# Mutations in an antibody Fv directed at inorganic pyrophosphatase

The target was inorganic pyrophosphatase: METLEFDVTVEIPKGERNKYEMDESTGRIRLNRTLFTATQYPADYGFIDGTLGDDDSPLDALVLVREPTFPGCLIYCRAIGMFCMWDEKGGDHKVMCVPAHDPRQAHLRDIEDLPRFDRLEIQHFFEVYKDLEPGKSVEGANWVGREQAEAEVRRSWERRREASATGPTAGPTP

The starting Fv, numbered sequentially along each chain, was: VH: QVQLVQSGAEVKKPGASVKVSCKAFGYNLGLHRVHWVRQAPGQGLEWVGWIRPYNGETNYAQKFQGRVTMTRDTSISTAYMELSRLRSDDTAVYYCARLIGKRYHIEIWGQGTMVTVSS VL: DIQMTQSPSSVSASVGDRVTIACRASESIRNHLNWYQQRPGKAPQLLIYASDNLQSGVPSRFSGSGSGTDFTLTINSLQPEDFATYYCQQRSSYSWTFGGGTKLEIK

Predicted starting complex, target first:
């Protein structure tokens, strides 16, 4: 099976405390808020272009970069695994990505290749960040490997394609 | 510019059914769930359920399971809620809504549709 | 279902007053609580989401606080347009629940 590659639009750079978000109504990056905690984003964070997740939003991604990029940056990526989360709207999963063709990261092929401390740091960030109930997860229960991550990306592309094909691109004006 | 416009008021007898429409303007209905909420006169708000328009998936509050059917026709940007075996306590204003989400922060409600159930 | 208990059921207050409305969940909902304002004959309008985040366009005199089971909406320096009914609403589960409402009336 060929390796799946895709674009990620970065919203929040690694190390950042500002919660930047794409505003679909304007197509621009909006500052939501600054985090009150001492925690910082553990990787570049954004979404996979052309997807629709279970929560009516594009599928989220974390991109493991050495140096932070910037809000709006496009990074061509491949998946190595996924951190699974759920809310009232359905899945709120975070695909773990690396730049697709960076030789420095060629050794990262699946989730077990990501060091245990790095996985724990990412998990702890989301558990504290109010998107996941603290203390309810077993470490292995929240992480899945590359194959399952790629399946979710493909499903999310299919959802977006279906949603776009079933009606007008925008509703009529009043 | 983004708007939800609902069908007009209805008067029904007990045991009948009612179908309320909700037409979306200014956005692609297929991309966002539509929620339905009702409010009896002088009472609070009560969630009925949601529909995911592109595939027709629904989720109904347990109270309405078996009596409510939510459908859509995305070609005309319209969602529907049908409530069957009406009782007098189903008299309420019925609202459709598109809620705020991760990357869209404007919540939109329809104007409401009064459904009166009386003999 | 998660039950939402809202108190008081009504409040009589004057322009300029500070008003506090409480909402209690039957089990922990973390910060998954919204506040709505509803004027007579109108659809509800979202004021606060995720316990303490102001919706765009909402005046800063509104604030929310709380987590777990106990939540508060505060209106500082009440204005004439604030006389309405206020609802809390939980979004922690697949099934939503609203509080019973608090009617804010002019004294």
């Amino acid at each position: 099976m060929e390796t799946l590659e895709f674009d990620v639009t970065v919203e929040i750079p690694k190390g950042e405390r500002n919660k930047y978000e794409m505003d679909e109504s304007t197509g621009r990056i909006r500052l939501n808020r600054t985090l009150f905690t001492a925690t910082q984003y553990p990787a570049d964070y954004g979404f996979i272009d052309g997807t629709l997740g279970d929560d009516d939003s594009p599928l989220d991604a974390l991109v493991l970069v050495r140096e932070p990029t910037f809000p709006g940056c496009l990074i061509y990526c491949r998946a190595i695994g996924m951190f699974c989360m759920w809310d009232e709207k359905g899945g709120d999963h975070k695909v773990m990505c690396v730049p697709a063709h960076d030789p420095r990261q060629a050794h990262l092929r699946d989730i077990e290749d990501l060091p245990r401390f790095d996985r724990l740091e990412i998990q702890h960030f989301f558990e504290v960040y109010k998107d996941l109930e603290p203390g309810k997860s077993v470490e292995g229960a929240n992480w899945v490997g590359r194959e399952q991550a790629e399946a979710e990306v493909r499903r999310s592309w299919e959802r977006r394609r279906e949603a776009s094909a079933t009606g007008p691109t925008a509703g009529p004006t009043p | 510019q983004v708007q939800l416009v609902q069908s007009g008021a209805e008067v029904k007898k007990p045991g009948a059914s009612v179908k309320v429409s909700c037409k979306a303007f200014g956005y692609n209905l297929g991309l966002h769930r539509v929620h339905w909420v009702r409010q009896a006169p002088g009472q609070g708000l009560e969630w009925v359920g949601w529909i995911r328009p592109y595939n027709g998936e629904t989720n109904y509050a347990q109270k309405f399971q078996g009596r409510v059917t939510m459908t859509r026709d995305t070609s005309i940007s319209t969602a529907y809620m049908e409530l069957s075996r009406l009782r007098s306590d189903d008299t309420a204003v019925y609202y459709c809504a598109r809620l705020i989400g991760k990357r869209y922060h404007i919540e939109i409600w329809g104007q409401g549709t009064m459904v009166t159930v009386s003999s | 279902d998660i039950q939402m208990t809202q108190s008081p059921s009504s409040v009589s207050a004057s322009v300029g007053d500070r008003v506090t409305i409480a909402c209690r969940a039957s089990e922990s909902i973390r910060n998954h609580l919204n506040w709505y304002q509803q004027r007579p004959g109108k659809a509800p309008q979202l004021l606060i989401y995720a316990s303490d985040n102001l919706q765009s366009g909402v005046p800063s005199r509104f604030s929310g606080s709380g987590s777990g089971t106990d939540f508060t909406l505060t209106i500082n320096s009440l204005q004439p347009e604030d006389f309405a009914t206020y609802y809390c609403q939980q979004r922690s589960s697949y099934s939503w629940t609203f509080g019973g409402g608090t009617k804010l009336e002019i004294k």

All structures and outcomes described here were predicted by a model and remain unverified by experiment.

Round 1. The mutations were Y to L at heavy position 104, R to G at light position 30 and R to N at light position 91. Heavy Y104 had grazed the target, light R30 had contacted target L132 and E133, and light R91 had paired with target E88. The model suggested lower affinity than for the starting design. Heavy L104 packed against target E21 and D23, but the Fv shifted, and heavy R33 and I100 lost their hydrogen bonds to target K89. No single mutation could be blamed.

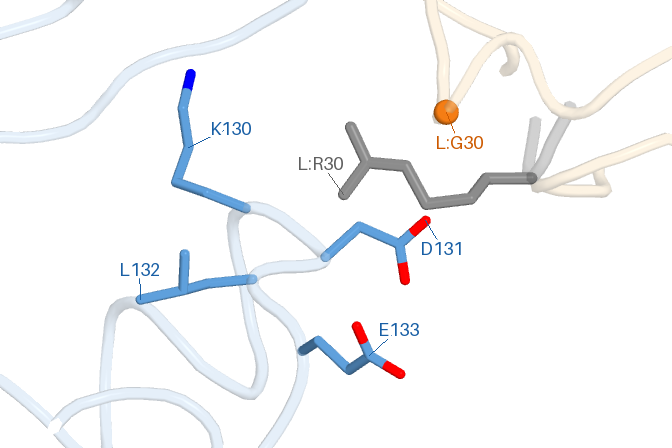
R to G at light position 30 near target K130 to E133, with the old side chain gray, the new residue orange and the target blue. Dashes in these pictures mark polar contacts in a single prediction; the text counts only contacts that most of the models share.

Round 2. Heavy position 28 went from N to T, light position 91 from R to D and light position 93 from S to N. Heavy N28 had contacted target P168 and T169, while both light residues had met target E88. Predicted binding was equivalent to that of the starting design. Light D91 formed a salt bridge with target K89, perhaps offsetting the one lost with E88, and the other new residues made only faint contact.

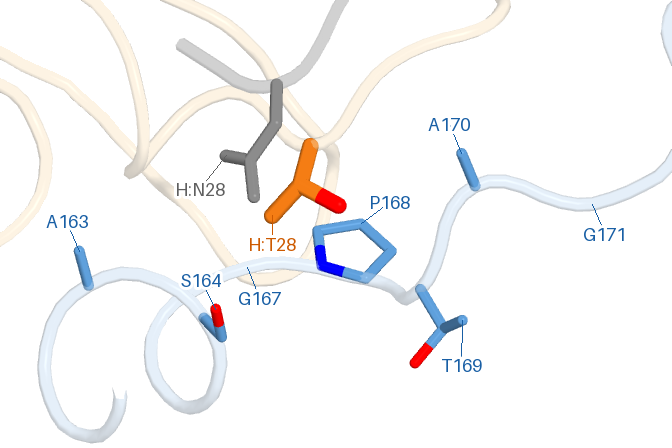
N to T at heavy position 28, with target P168 and T169.

Round 3. N to T at heavy position 28 was made alone, replacing the residue that hydrogen-bonded to the target P168 backbone. The computed consequence was preserved binding. Heavy T28 only brushed target A163 and S164, and neighbouring contacts with the target's C-terminal tail fell away, suggesting that they contributed little.

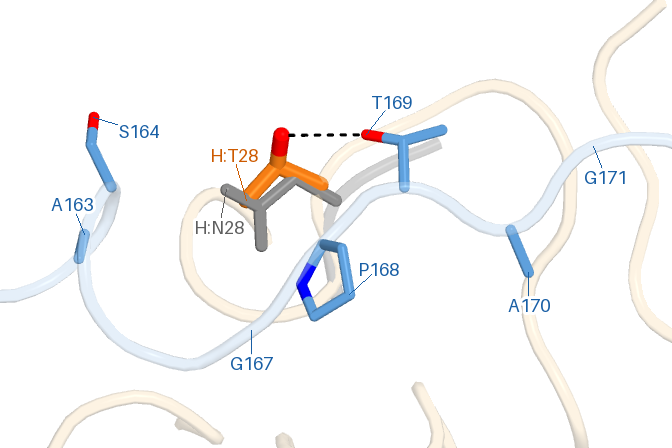
N to T at heavy position 28, with target A163, S164 and P168.

Round 4. G to D at heavy position 30 accompanied N to Y at light position 31 and Y to F at light position 94. Heavy G30 had skimmed target A163 and light Y94 target E88, while light N31 had no stable contact. By the model's reckoning, the variant was a weaker binder than the starting design. Heavy D30 engaged target T166, light Y31 target K130 and light F94 target E88. These gains may have been outweighed by lost contacts between heavy I100 and target K89, and between heavy R103 and target M22.

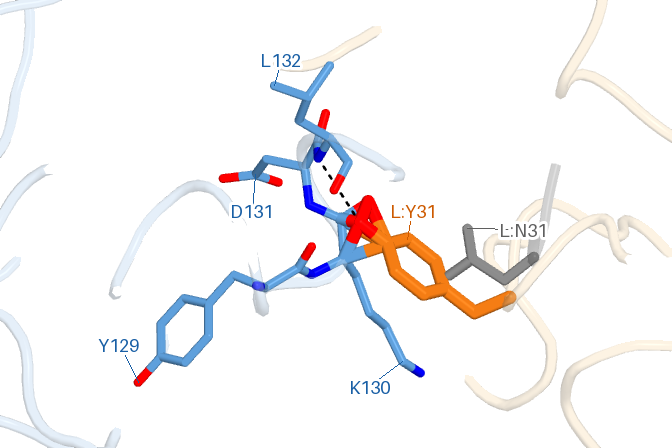
N to Y at light position 31, with target Y129 to L132.

Round 5. G to Y at heavy position 26 replaced a residue whose backbone bonded to that of target P172. The variant was predicted to bind about as well. The tyrosine kept that bond and lay against target T173 and P174, but heavy Y27 and N28 lost tail contacts, apparently an even exchange.

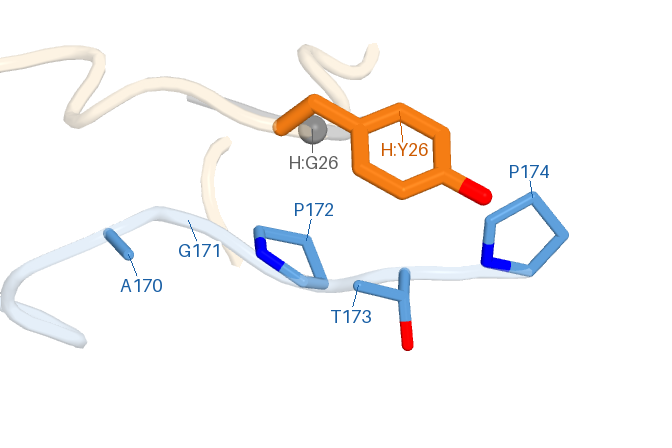
G to Y at heavy position 26, with target A170 to P174.

Round 6. The mutation was H to K at heavy position 105, where histidine had rested against target R30. With it, the modelled complex seemed more tightly bound, and this became the best design so far. Heavy K105 formed a salt bridge with target E21. Longer than histidine and more reliably positive, lysine probably suited this acidic patch better.

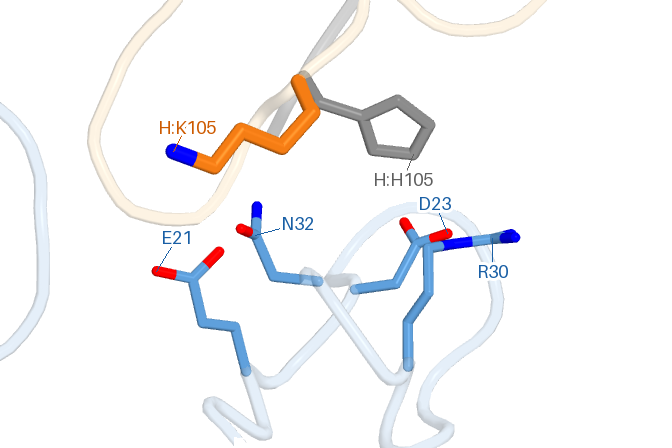
H to K at heavy position 105, with target E21, D23 and R30.

Round 7. N to T at heavy position 28 and Y to N at heavy position 104 joined S to T at light position 93. The old residues had touched target P168, E24 and, faintly, E88, respectively. The model suggested higher affinity, and all three were carried forward. Heavy T28 bonded to the target T169 backbone, and heavy I106 settled against target S25, possibly given room by the smaller heavy N104. The threonine had been neutral alone in round 3, but the gain could not be apportioned.

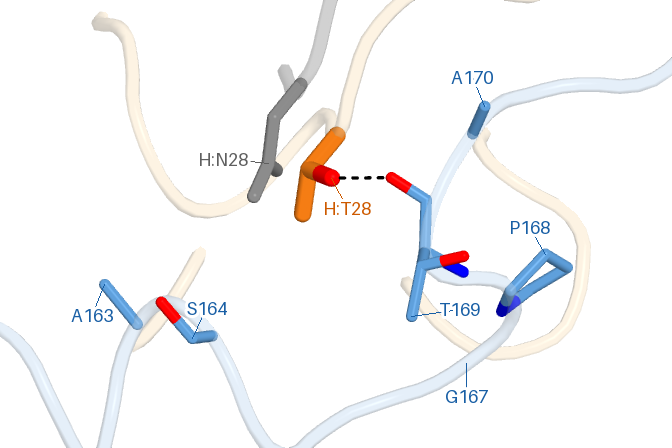
N to T at heavy position 28, with target G167 to A170.

Round 8. The light chain received D to N at position 52, S to N at position 92 and Y to I at position 94. These sites had respectively paired with target R33, grazed E88 and leaned on K89. Predicted binding matched the best design so far, which was retained. The salt bridge disappeared and light I94 packed against target E88, so neither the bridge nor the aromatic ring seemed essential.

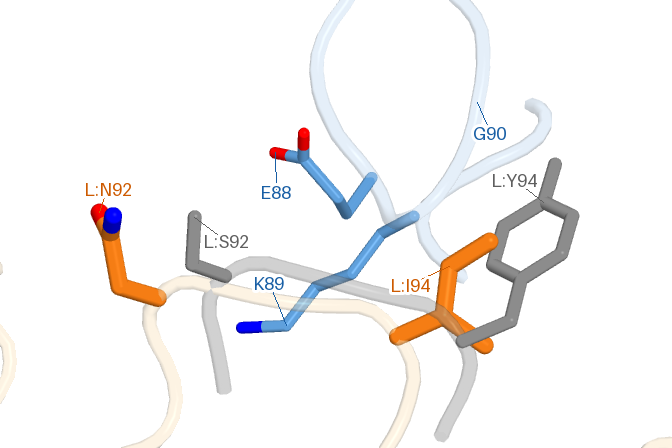
Y to I at light position 94 and S to N at light position 92, with target E88 to G90.

Round 9. The heavy chain received T to H at position 28, K to T at position 102 and I to S at position 106. Heavy K102 had formed salt bridges with target D55, D60 and D92, while the other two had contacted target T169 and S25. The computed consequence was greatly weakened binding. Heavy H28 still reached target T169, but the Fv moved, the bridges vanished and heavy R103 lost contacts with target E11 and E24. Removing a positive charge from the aspartate cluster was the likeliest cause, though it was not tested alone.

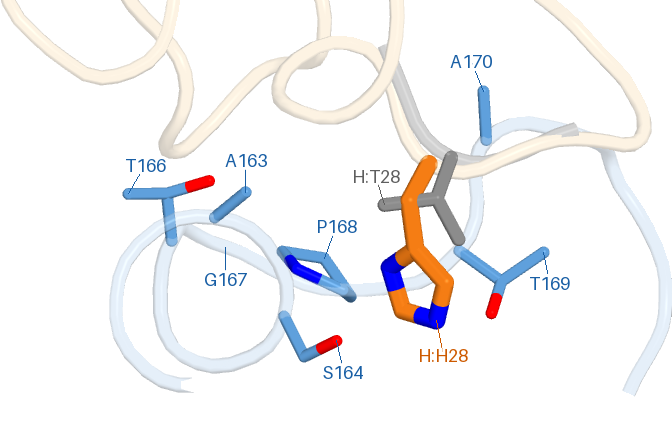
T to H at heavy position 28, with target T166 to A170.

Round 10. I to R at heavy position 106 came with R to G at light position 30 and Y to W at light position 94. Heavy I106 had touched target S25 and light Y94 target K89, while light R30 by now made only glancing contacts. By the model's reckoning, the variant was a stronger binder, and it became the best design so far. Heavy R106 stayed against target S25, light G30 made no lasting contact, and light W94 both packed against target K89 and bonded to its backbone. That bond may have helped, although the effects were not separated.

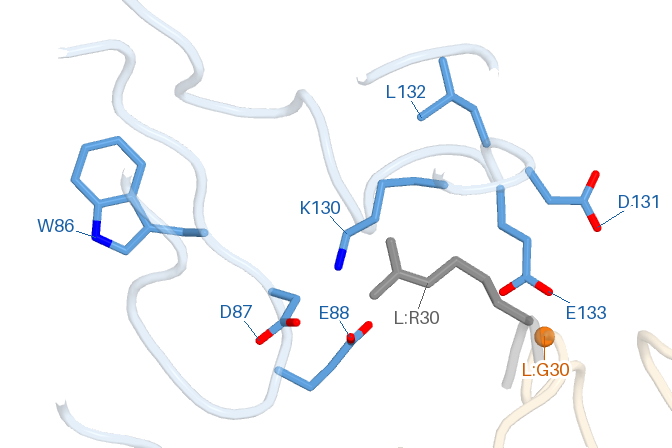
R to G at light position 30, with target D87 and K130 to E133.

Round 11. The mutations were L to D at heavy position 31, H to K at light position 32 and R to D at light position 91. Heavy L31 had lain against target R160 and A163, light H32 had no stable partner, and light R91 had bonded through its backbone to target K89. The variant was predicted to bind worse. Heavy D31 paired with target R160 and light D91 with target K89, while light K32 stayed unengaged. Heavy K105 lost its hold on target D23, which may have outweighed the new salt bridges.

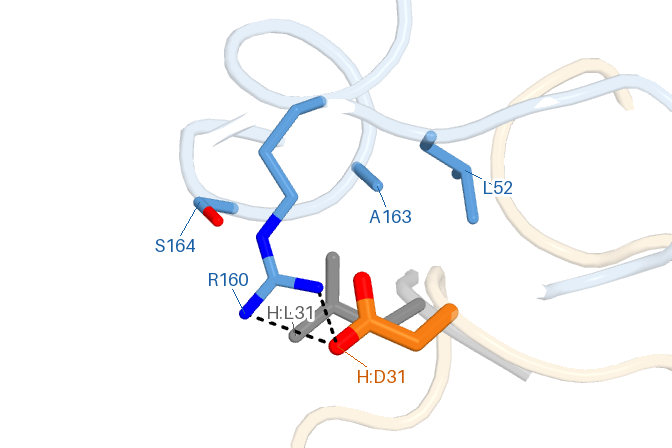
L to D at heavy position 31, with target R160 and A163.

Round 12. L to D at heavy position 31 recurred, with G to T at heavy position 101 and S to Y at light position 92. Heavy G101 had lacked a stable contact, and light S92 had brushed target E88 and K89. The modelled complex seemed just as tightly bound, and the mutations were not kept. Heavy D31 again paired with target R160, heavy T101 met target D56, and light Y92 met target E88, P134 and G135. Loss of the bridge from heavy K105 to target E21 perhaps cancelled these gains.

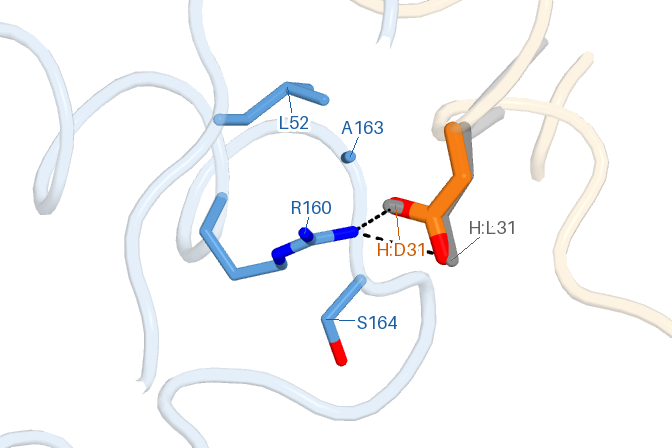
L to D at heavy position 31, with target L52, R160 and A163.

Round 13. G to V at heavy position 30 accompanied N to Y at light position 53 and S to D at light position 56. The old residues had only skimmed the target, near A163, R33 and R30, respectively. The model suggested far lower affinity. Heavy V30 pressed against target A163 and G167, and light Y53 against target R33 and F36. The Fv shifted, breaking bonds from heavy R52 to target D54 and from heavy Y54 to target R159. Added bulk at the rim may have displaced it.

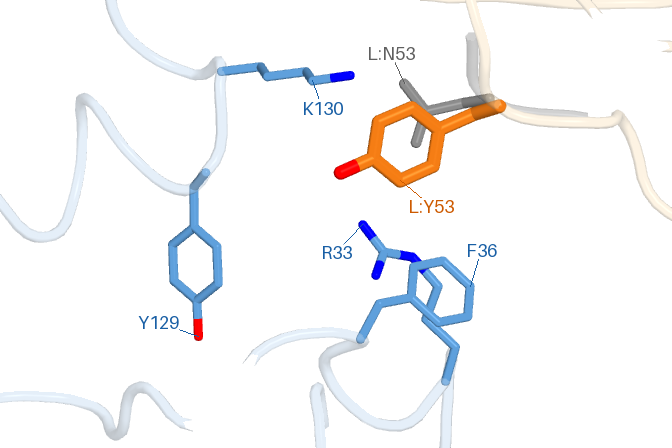
N to Y at light position 53 near target R33 and F36, with the old binder laid onto the new pose.

Round 14. R to K at heavy position 103 and R to P at heavy position 106 joined S to N at light position 92. Heavy R103 had paired with target E11 and D60, packed against M22 and F47, and hydrogen-bonded to E24, S57 and P58. Heavy R106 had touched target S25, and light S92 had grazed target E88. Predicted binding was far worse than for the best design so far. Light N92 packed against target E88, but the Fv moved and neither new heavy residue held a contact. Lysine probably could not reproduce arginine's hydrogen-bond network, and proline may also have distorted the loop.

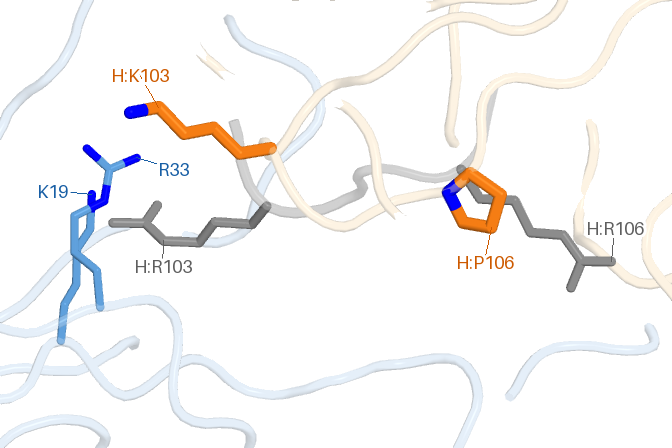
R to K at heavy position 103 and R to P at heavy position 106, with target K19 and R33 and the old binder laid onto the new pose.

Round 15. R to D at light position 91 was made alone, where arginine had bonded through its backbone to the similarly charged target K89. The computed consequence was preserved binding, and the mutation was not kept. Light D91 retained the bond and removed the repulsion, a benefit perhaps offset by lost bridges from heavy K102 to target D92 and from heavy K105 to target E21.

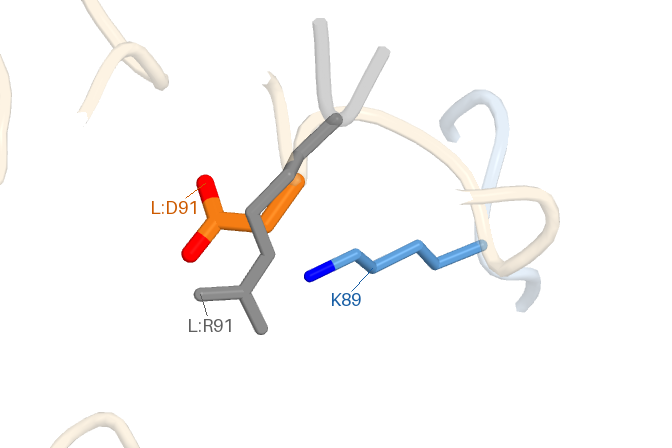
R to D at light position 91, with target K89.

The best design overall combined the mutations of rounds 6, 7 and 10 and was predicted to bind far better than the starting Fv, with a confidently modelled interface: VH: QVQLVQSGAEVKKPGASVKVSCKAFGYTLGLHRVHWVRQAPGQGLEWVGWIRPYNGETNYAQKFQGRVTMTRDTSISTAYMELSRLRSDDTAVYYCARLIGKRNKREIWGQGTMVTVSS VL: DIQMTQSPSSVSASVGDRVTIACRASESIGNHLNWYQQRPGKAPQLLIYASDNLQSGVPSRFSGSGSGTDFTLTINSLQPEDFATYYCQQRSTWSWTFGGGTKLEIK

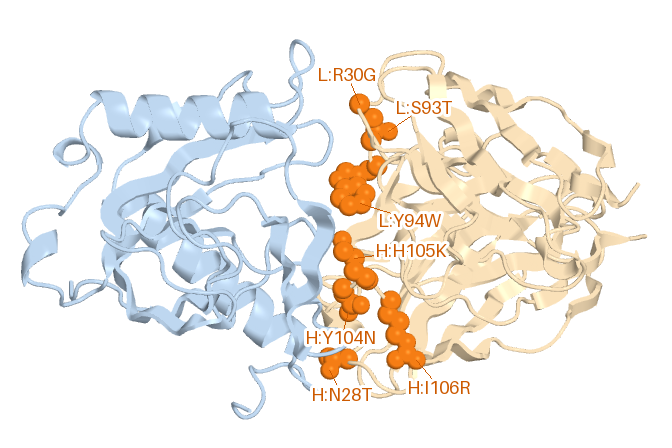
The final complex, with the target pale blue, the binder pale orange and the side chains that differ from the start as orange spheres.

The predictions favored positive heavy-chain residues facing the target's acidic surface. In CDR-H3, these were lysine at 102 for target D55, D60 and D92, arginine at 103 for target E11 and D60, and lysine at 105 for target E21, the only gain traced to a single mutation. Heavy R33 and R52 supplied further charge around target D54 and D56. Packing came from heavy L31 and Y54 on the target helix spanning R159 to A163, and from light W94 on target K89.

The predictions disfavored variants that replaced heavy K102 or R103, put serine or proline at heavy position 106, or enlarged heavy G30, although each was tested only alongside other mutations. Rearranging contacts with the target's tail or reversing the charge at light position 91 brought no predicted gain alone, and new peripheral contacts generally did not pay when the central heavy-chain contacts loosened.